# A nanobody against a RelE/ParE family toxin, round by round

The target is the type II toxin-antitoxin system RelE/ParE family toxin from *Rhizobium rhizogenes*.

Target sequence: MERHIGTHARRSIAPRRGGEQLGSCSNNAAFPYRAYRADLEKIVGYIAQNNLTAALAMWDEIEAQVERLRDFPHSGRIGRLPGTRELVVTRTSFLVVYRVEDNIELIRVLHGAQQWPPVDSE

Starting nanobody, numbered sequentially along the chain: EVQLQASGGGLVQPGGSLRLSCAASGINLRGVITSWYRQAPGKQREVVATIFSDGSPFYQDSVEGRFTISRDMAKNTVYLQMNSLKPEDTAVYFCNALRMGGRITQYWGQGTQVTVSS

Predicted structure:
Amino acid sequence: MERHIGTHARRSIAPRRGGEQLGSCSNNAAFPYRAYRADLEKIVGYIAQNNLTAALAMWDEIEAQVERLRDFPHSGRIGRLPGTRELVVTRTSFLVVYRVEDNIELIRVLHGAQQWPPVDSE
Amino acid sequence: EVQLQASGGGLVQPGGSLRLSCAASGINLRGVITSWYRQAPGKQREVVATIFSDGSPFYQDSVEGRFTISRDMAKNTVYLQMNSLKPEDTAVYFCNALRMGGRITQYWGQGTQVTVSS
């Protein structure tokens, strides 16, 4: 009940705190939502059905363009969902829905024909 | 080390059925995209069916309604149930896993031969 109780709680408040921040000097670290990662997985899997090499290149292209948001967080257009922006991923049919807060929050990846925001079914 | 072991191929008559298995070790299939590919003699390898990490499936048009992809997470195994087999389904079948993390990693199993002939 001495000093080894309170100290570790302070240091483990964020045990993986800023894993992205620790590996980068940028103030605009990117935080992908679970839904964002799921969207990417389906895009890559869909393309890989016909061309695995193209799927890997698509993944790299999306990641490269998203990485630029760390330096240019407002480069995407004002998003259809309030409070968001949309990065048109050039040379692809996809766009990234994101939000600029203290960090870049990556929300979704959409195919250009996909409806957005979702339409409520009554 | 990641290994994918495909099995269950064989010789069947048209209209018959086979069930392929792809047992994985060194990787948890819950977190990856798993696919069955096939390659017929003189043809390019093509995707047959995919199961995404969330469990949703996708099928090539020529097999939809006849083939079913599924998983057994307790056995860390992906299956391809092939019904109403046709001579056109004759090929070597391969399973593939695609892990998506900070870096995409692909794994292939050994092929298993499926022959549909009268």
């Amino acid at each position: 009940m001495e000093r080894h109780i309170g100290t570790h709680a302070r240091r483990s408040i964020a045990p993986r705190r800023g894993g992205e921040q620790l590996g980068s000097c940028s103030n605009n670290a990117a935080f992908p939502y679970r839904a964002y990662r799921a969207d990417l997985e389906k895009i890559v899997g869909y393309i890989a059905q016909n061309n695995l090499t193209a799927a890997l290149a698509m993944w790299d292209e999306i990641e490269a363009q998203v990485e630029r948001l760390r330096d240019f967080p407002h480069s995407g257009r004002i998003g259809r969902l309030p409070g968001t922006r949309e990065l048109v991923v050039t040379r692809t049919s996809f766009l990234v829905v994101y939000r600029v807060e203290d960090n870049i929050e990556l929300i979704r990846v959409l195919h250009g024909a996909q409806q957005w925001p979702p339409v409520d079914s009554e | 080390e990641v290994q994918l072991q495909a099995s269950g191929g064989g010789l069947v008559q048209p209209g018959g059925s086979l069930r392929l298995s792809c047992a994985a070790s060194g990787i948890n299939l819950r977190g990856v995209i798993t696919s069955w590919y096939r390659q017929a003699p003189g043809k390019q390898r093509e995707v047959v069916a995919t199961i995404f990490s969330d469990g949703s499936p996708f099928y090539q048009d020529s097999v939809e309604g006849r083939f079913t992809i599924s998983r057994d997470m307790a056995k860390n195994t992906v299956y391809l149930q092939m019904n109403s087999l046709k001579p056109e389904d004759t090929a070597v079948y391969f399973c593939n896993a695609l892990r998506m993390g900070g870096r995409i990693t692909q794994y292939w199993g050994q092929g298993t031969q499926v022959t549909v002939s009268s």

Every structure and every binding outcome described here came out of a model; none was measured.

## Round 1: threonine in place of Ser53

If threonine was introduced in place of the binder's Ser53, the model predicted, binding to the target would improve. Ser53 sits in the second binding loop (CDR2), where its side chain and backbone both hydrogen-bonded to the target's Glu41. Thr53 kept both bonds and also packed against Glu41. Threonine has serine's hydroxyl plus a methyl group, and that extra surface probably accounts for the added contact. The swap was carried forward into the current lead.

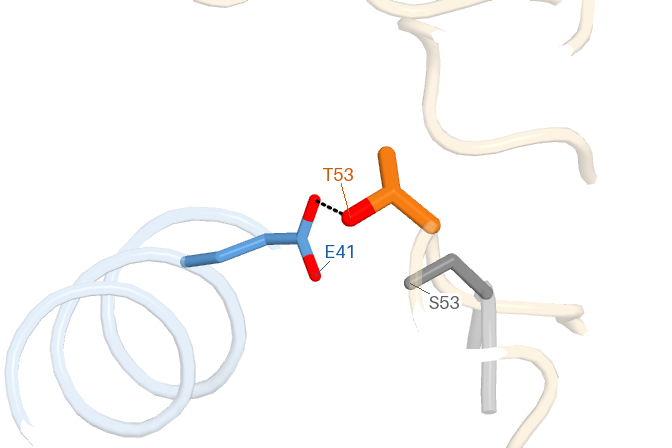
Threonine in place of the binder's Ser53, near the target's Glu41; the old side chain is gray, the new one orange and the target blue. Only one of the repeated predictions is pictured each time, with dashes for its possible hydrogen bonds; the text counts only contacts that most of the models share.

## Round 2: alanine in place of Ile104

A change was made to the binder: alanine in place of Ile104. The predicted outcome for binding was a steep decline. Ile104, in the third binding loop (CDR3), had packed against the target's Leu56 and Trp59. With Ala104 the model found no placement it could trust. Alanine is much smaller than isoleucine, so it probably left that greasy patch poorly covered. The current lead kept Ile104.

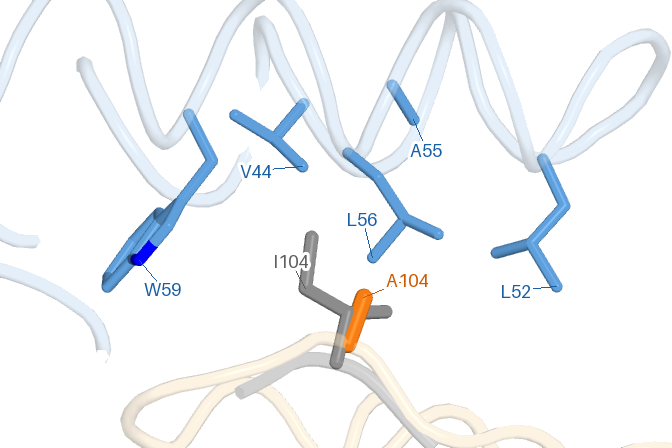
Alanine in place of the binder's Ile104, laid onto the earlier design's pose, with the target's Val44, Leu52, Ala55, Leu56 and Trp59.

## Round 3: glycine in place of Ser56, valine in place of Gly102

When glycine in place of Ser56 and valine in place of Gly102 were modeled together, the complex with the target was predicted to be strongly destabilized. Ser56, in CDR2, had hydrogen-bonded to the target's Lys42, while Gly102, in CDR3, had only grazed Trp59. No dependable pose emerged for the pair. Glycine has no side chain with which to replace serine's bond, which may have contributed, but the round cannot divide the blame between the two swaps. Neither was kept.

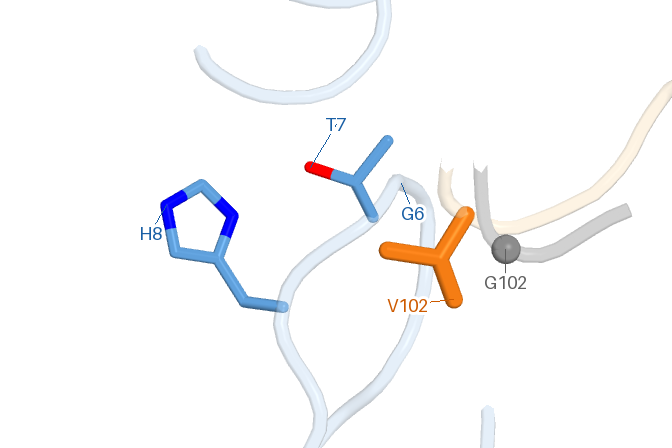
Valine in place of the binder's Gly102, laid onto the earlier design's pose, with the target's Gly6, Thr7 and His8.

## Round 4: glutamate in place of Thr53, arginine in place of Gly102, valine in place of Arg103

Following glutamate in place of Thr53, arginine in place of Gly102 and valine in place of Arg103, the complex with the target was predicted to be far less stable. Thr53 had bonded to and packed on the target's Glu41; Gly102 had made slight contact with Trp59, and Arg103 had no lasting contact. The variant's pose was too uncertain to read. Glutamate at position 53 would bring a negative charge towards the negative Glu41, a likely handicap, though three swaps moved at once. The current lead was unchanged.

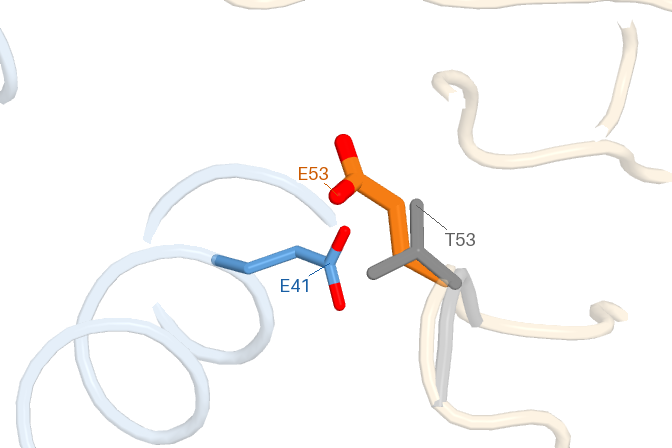
Glutamate in place of the binder's Thr53, laid onto the earlier design's pose, near the target's Glu41.

## Round 5: tyrosine in place of Phe52

If tyrosine was introduced in place of Phe52, the model predicted, binding to the target would weaken. Phe52, in CDR2, had packed against the target's Glu41 and Lys42. The model gave no clear position for Tyr52, so the contacts do not explain the loss. Tyrosine is phenylalanine with an added hydroxyl, and perhaps that polar group was poorly accommodated in this particular arrangement. Phe52 stayed in the current lead.

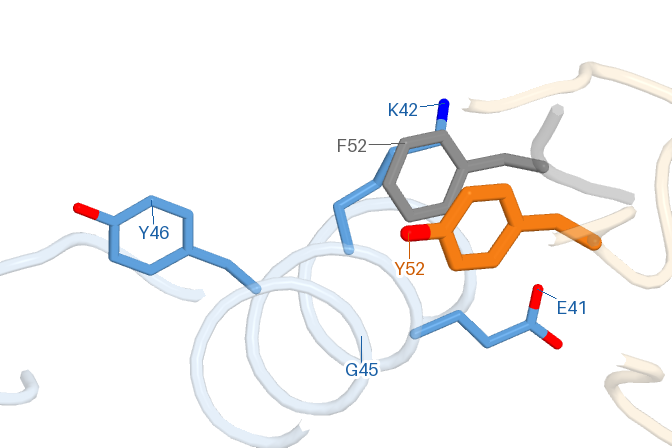
Tyrosine in place of the binder's Phe52, with the target's Glu41, Lys42, Gly45 and Tyr46.

## Round 6: tyrosine in place of Phe52, arginine in place of Gly102, alanine in place of Ile104

Three changes were made to the binder: tyrosine in place of Phe52, arginine in place of Gly102 and alanine in place of Ile104. The predicted outcome for binding was an improvement. The binder settled into a shifted pose. There Tyr52 packed on the target's Glu41, Lys42 and Gly45, and Ala104 still met Leu56 and Trp59 while its backbone hydrogen-bonded to Asp60. The backbone of Gly101 gained a bond to Trp59, but Tyr37 and Thr50 lost theirs to Gln49.

Arg102 came only marginally near Asp60 and Glu63, where its positive charge may have been welcome. Tyrosine at 52 and alanine at 104 had each fared poorly alone, so the gain belongs to the combination. All three swaps entered the current lead.

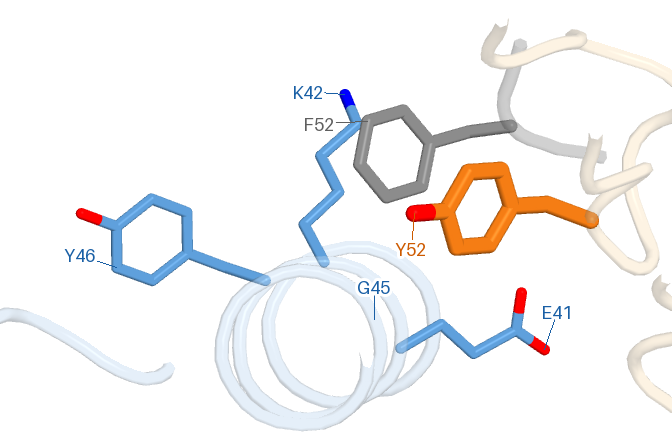
Tyrosine in place of the binder's Phe52, with the target's Glu41, Lys42, Gly45 and Tyr46.

## Round 7: methionine in place of Gly101

When methionine in place of Gly101 was modeled, the complex with the target was predicted to be destabilized. Gly101, in CDR3, had used its backbone to hydrogen-bond to the target's Trp59; Met101 lost that bond and merely brushed the same residue. Leu98 also lost its packing on Leu52. A new salt bridge from Asp54 to Lys42 and packing of Met100 on Glu41 did not make up the difference. Methionine's much larger side chain probably disturbed a tight spot. Gly101 was retained.

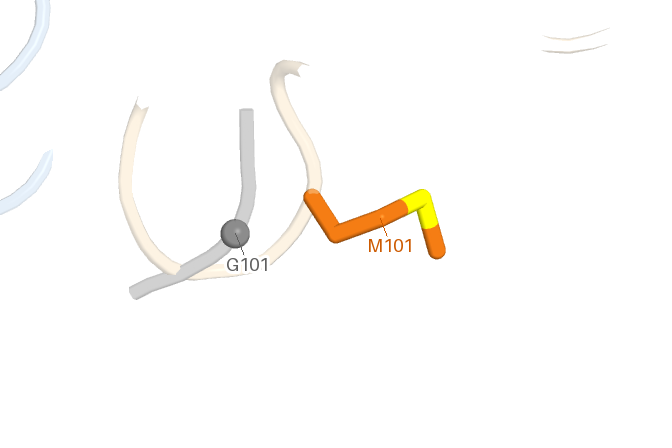
Methionine in place of the binder's Gly101; no target residue is close enough to be drawn.

## Round 8: alanine in place of Phe58

Following alanine in place of Phe58, the complex with the target was predicted to be less stable. Phe58, in CDR2, had packed against the target's Gln49, and Ala58 had no lasting contact at all. The likely reason is size: alanine is too short to cover the ground that phenylalanine did. The current lead kept Phe58.

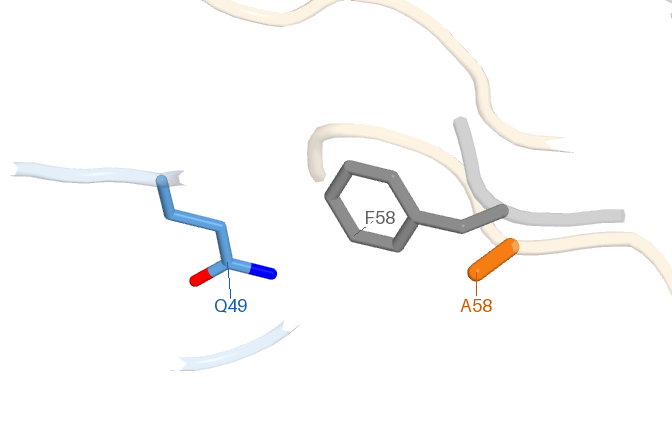
Alanine in place of the binder's Phe58, near the target's Gln49.

## Round 9: phenylalanine in place of Met100, valine in place of Gly101, tyrosine in place of Ala104

If phenylalanine in place of Met100, valine in place of Gly101 and tyrosine in place of Ala104 were introduced together, the model predicted, binding to the target would weaken severely. All three positions lie in CDR3. Met100 had packed on the target's Val44 and Trp59, Ala104 had packed on Leu56 and Trp59, and the backbones of all three had bonded to the target. None of this could be traced in the variant, which had no reliable pose. Each new side chain is bulkier, so crowding is a fair suspicion, but no single swap can be singled out. None was carried forward.

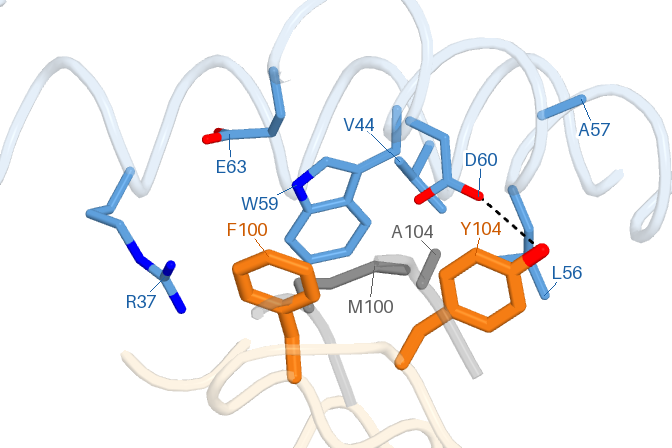
Phenylalanine in place of the binder's Met100 and tyrosine in place of Ala104, with the target's Arg37, Val44, Leu56, Ala57, Trp59, Asp60 and Glu63.

## Round 10: tyrosine in place of Met100

A change was made to the binder: tyrosine in place of Met100. The predicted outcome for binding was a steep decline. Met100 had packed on the target's Val44 and Trp59, with its backbone bonded to Arg37, but the model could not place Tyr100 with confidence. Tyrosine's rigid ring and polar hydroxyl probably suit this largely greasy contact less well than methionine's flexible chain. Met100 remained.

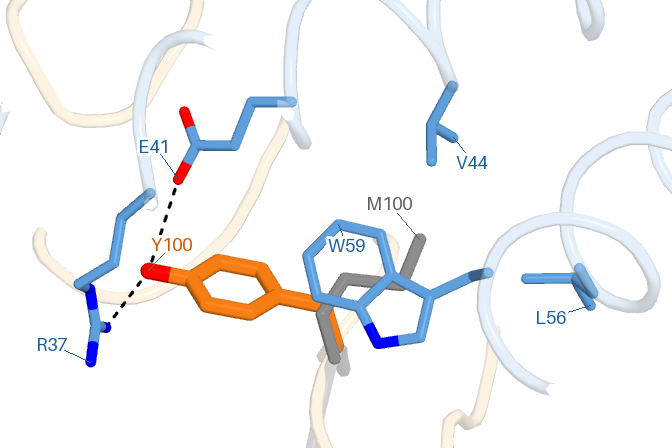
Tyrosine in place of the binder's Met100, with the target's Arg37, Glu41, Val44, Leu56 and Trp59.

## Round 11: leucine in place of Met100

When leucine in place of Met100 was modeled, the complex with the target was predicted to be stabilized. Leu100 kept the backbone bond to the target's Arg37 and the packing on Val44 and Trp59, and it added contact with Glu41. Elsewhere, Asp54 formed a salt bridge with Lys42 and Ser56 a hydrogen bond to it, while Thr53 lost its backbone bond to Glu41. Leucine is greasy without being aromatic, which probably suits Val44 and Trp59. It joined the current lead.

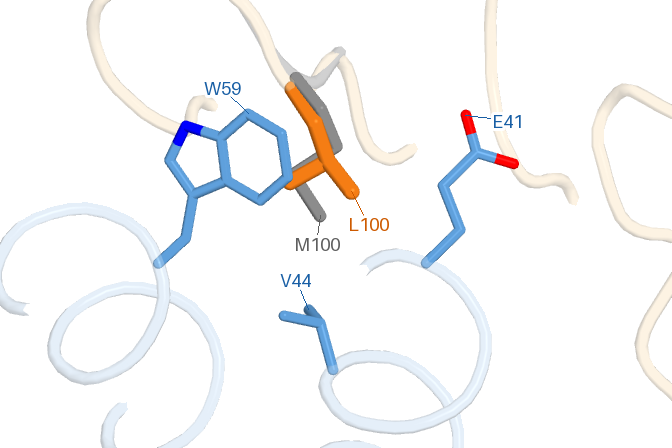
Leucine in place of the binder's Met100, with the old binder laid onto the new pose, near the target's Glu41, Val44 and Trp59.

## Round 12: glutamate in place of Thr105

Following glutamate in place of Thr105, the complex with the target was predicted to be about equally stable. Position 105 is in CDR3, yet neither the threonine nor the glutamate held any lasting contact with the target. The one recorded loss was Leu98's packing on Leu56. A side chain that does not engage the target probably has little influence, even when it gains a charge. Thr105 stayed.

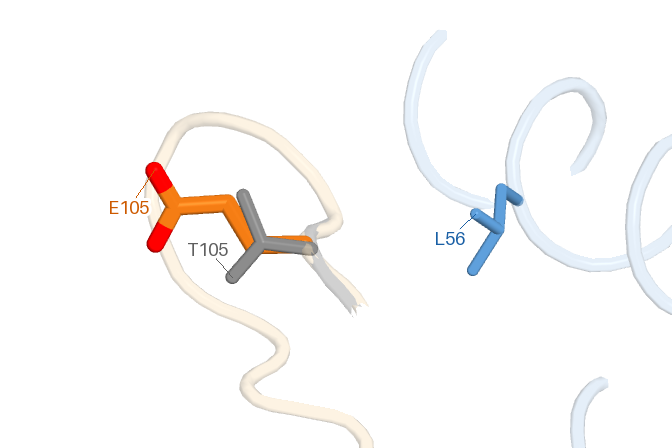
Glutamate in place of the binder's Thr105, with the target's Leu56.

## Round 13: isoleucine in place of Leu98, serine in place of Gln106

If isoleucine in place of Leu98 and serine in place of Gln106 were introduced together, the model predicted, binding to the target would improve. Both positions are in CDR3. Leu98 had packed on the target's Leu52 and Leu56; Ile98 kept both and added Val44. Ser106 held on to Leu52 but gave up Leu56. Ile98's wider greasy contact may have outweighed that small loss, though the two swaps were never separated. Both entered the current lead.

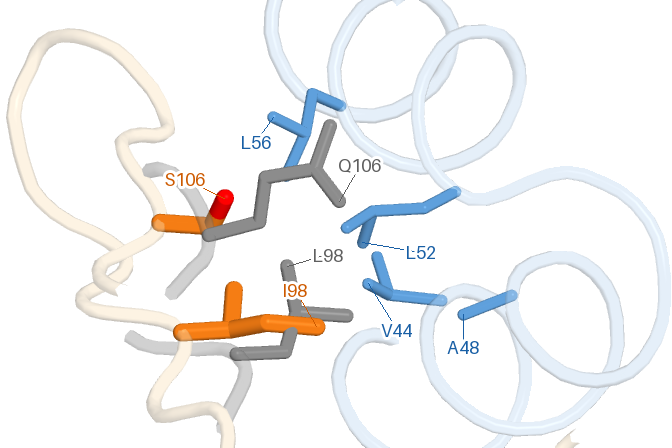
Isoleucine in place of the binder's Leu98 and serine in place of Gln106, with the target's Val44, Ala48, Leu52 and Leu56.

## Round 14: asparagine in place of Phe58

A change was made to the binder: asparagine in place of Phe58. The predicted outcome for binding was essentially no change. Asn58 made only glancing contact with the target's Gln49, where Phe58 had packed, and Ser56 lost its hydrogen bond to Lys42. Those losses would suggest a weaker complex, so the contacts do not explain the result. Perhaps a polar side chain is tolerable beside the polar Gln49. The current lead kept Phe58.

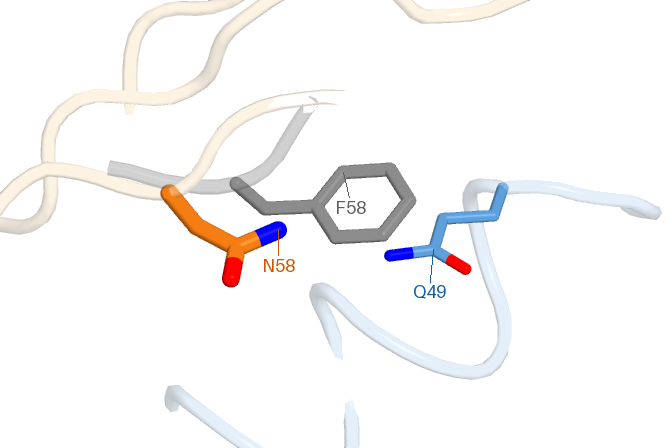
Asparagine in place of the binder's Phe58, near the target's Gln49.

## Round 15: serine in place of Arg30

When serine in place of Arg30 was modeled, the complex with the target was predicted to be more or less unaffected. Arg30 sits in the first binding loop (CDR1) and had no lasting contact with the target; nor did Ser30. Removing a positive charge there probably mattered little because nothing on the target was relying on it. Arg30 stayed.

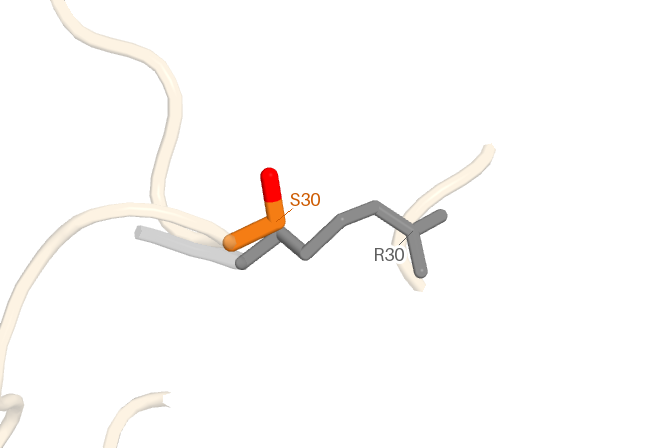
Serine in place of the binder's Arg30; no target residue is close enough to be drawn.

## Round 16: asparagine in place of Phe58, phenylalanine in place of Asn96

Following asparagine in place of Phe58 and phenylalanine in place of Asn96, the complex with the target was predicted to be less stable. Phe96, in CDR3, packed on the target's Leu52, which Asn96 had hardly met. But Ile98 lost its packing on both Val44 and Leu52, and Ser56 lost its bond to Lys42, against one regained backbone bond from Thr53 to Glu41. Asparagine at 58 had been roughly neutral alone, so suspicion falls on Phe96, or on the pairing; its bulk may have displaced Ile98. Neither swap was kept.

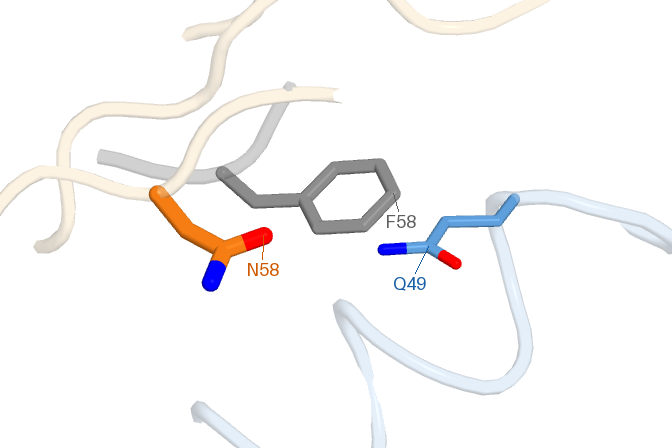
Asparagine in place of the binder's Phe58, near the target's Gln49.

## The final design

The best design was the lead from Round 13, predicted to bind far better than the starting nanobody. It carries Tyr52, Thr53, Ile98, Leu100, Arg102, Ala104 and Ser106.

Final sequence: EVQLQASGGGLVQPGGSLRLSCAASGINLRGVITSWYRQAPGKQREVVATIYTDGSPFYQDSVEGRFTISRDMAKNTVYLQMNSLKPEDTAVYFCNAIRLGRRATSYWGQGTQVTVSS

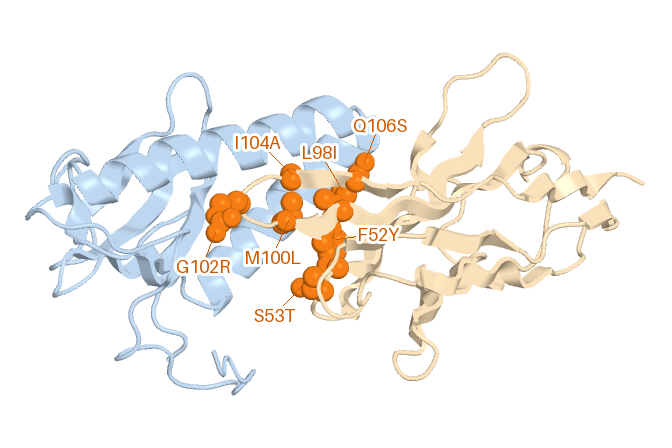
The whole final complex, with the target pale blue, the binder pale orange and the side chains that differ from the start shown as orange spheres.

## What this target wants from a binder

The predictions favor a greasy CDR3 set against the target's Val44, Leu52, Leu56 and Trp59. Position 100 is the clearest case: leucine was preferred to methionine, and tyrosine was heavily penalized. Phenylalanine there also failed, but only alongside other swaps. Isoleucine at 98 looks favorable, though it arrived together with Ser106. Gly101 is best left small, since methionine cost it a backbone bond to Trp59.

In CDR2, the predictions favor a small hydroxyl side chain at 53, with threonine ahead of serine, beside the target's Glu41. A negative charge there is best avoided, on suggestive evidence only. Ser56 is worth keeping for its bond to Lys42, again with some doubt. At 58, phenylalanine and asparagine scarcely differed, while alanine looked too small in an earlier lead.

Some preferences depend on their surroundings. Tyr52 and Ala104 were unfavorable alone but were accepted together with Arg102 in a shifted pose, so they are best treated as a set. Positions 30 and 105, which do not engage the target, appear tolerant and offer little to gain. Finally, new bulk near the CDR3 contacts, as at 96 or 101, is a risk: it can gain one contact while costing others.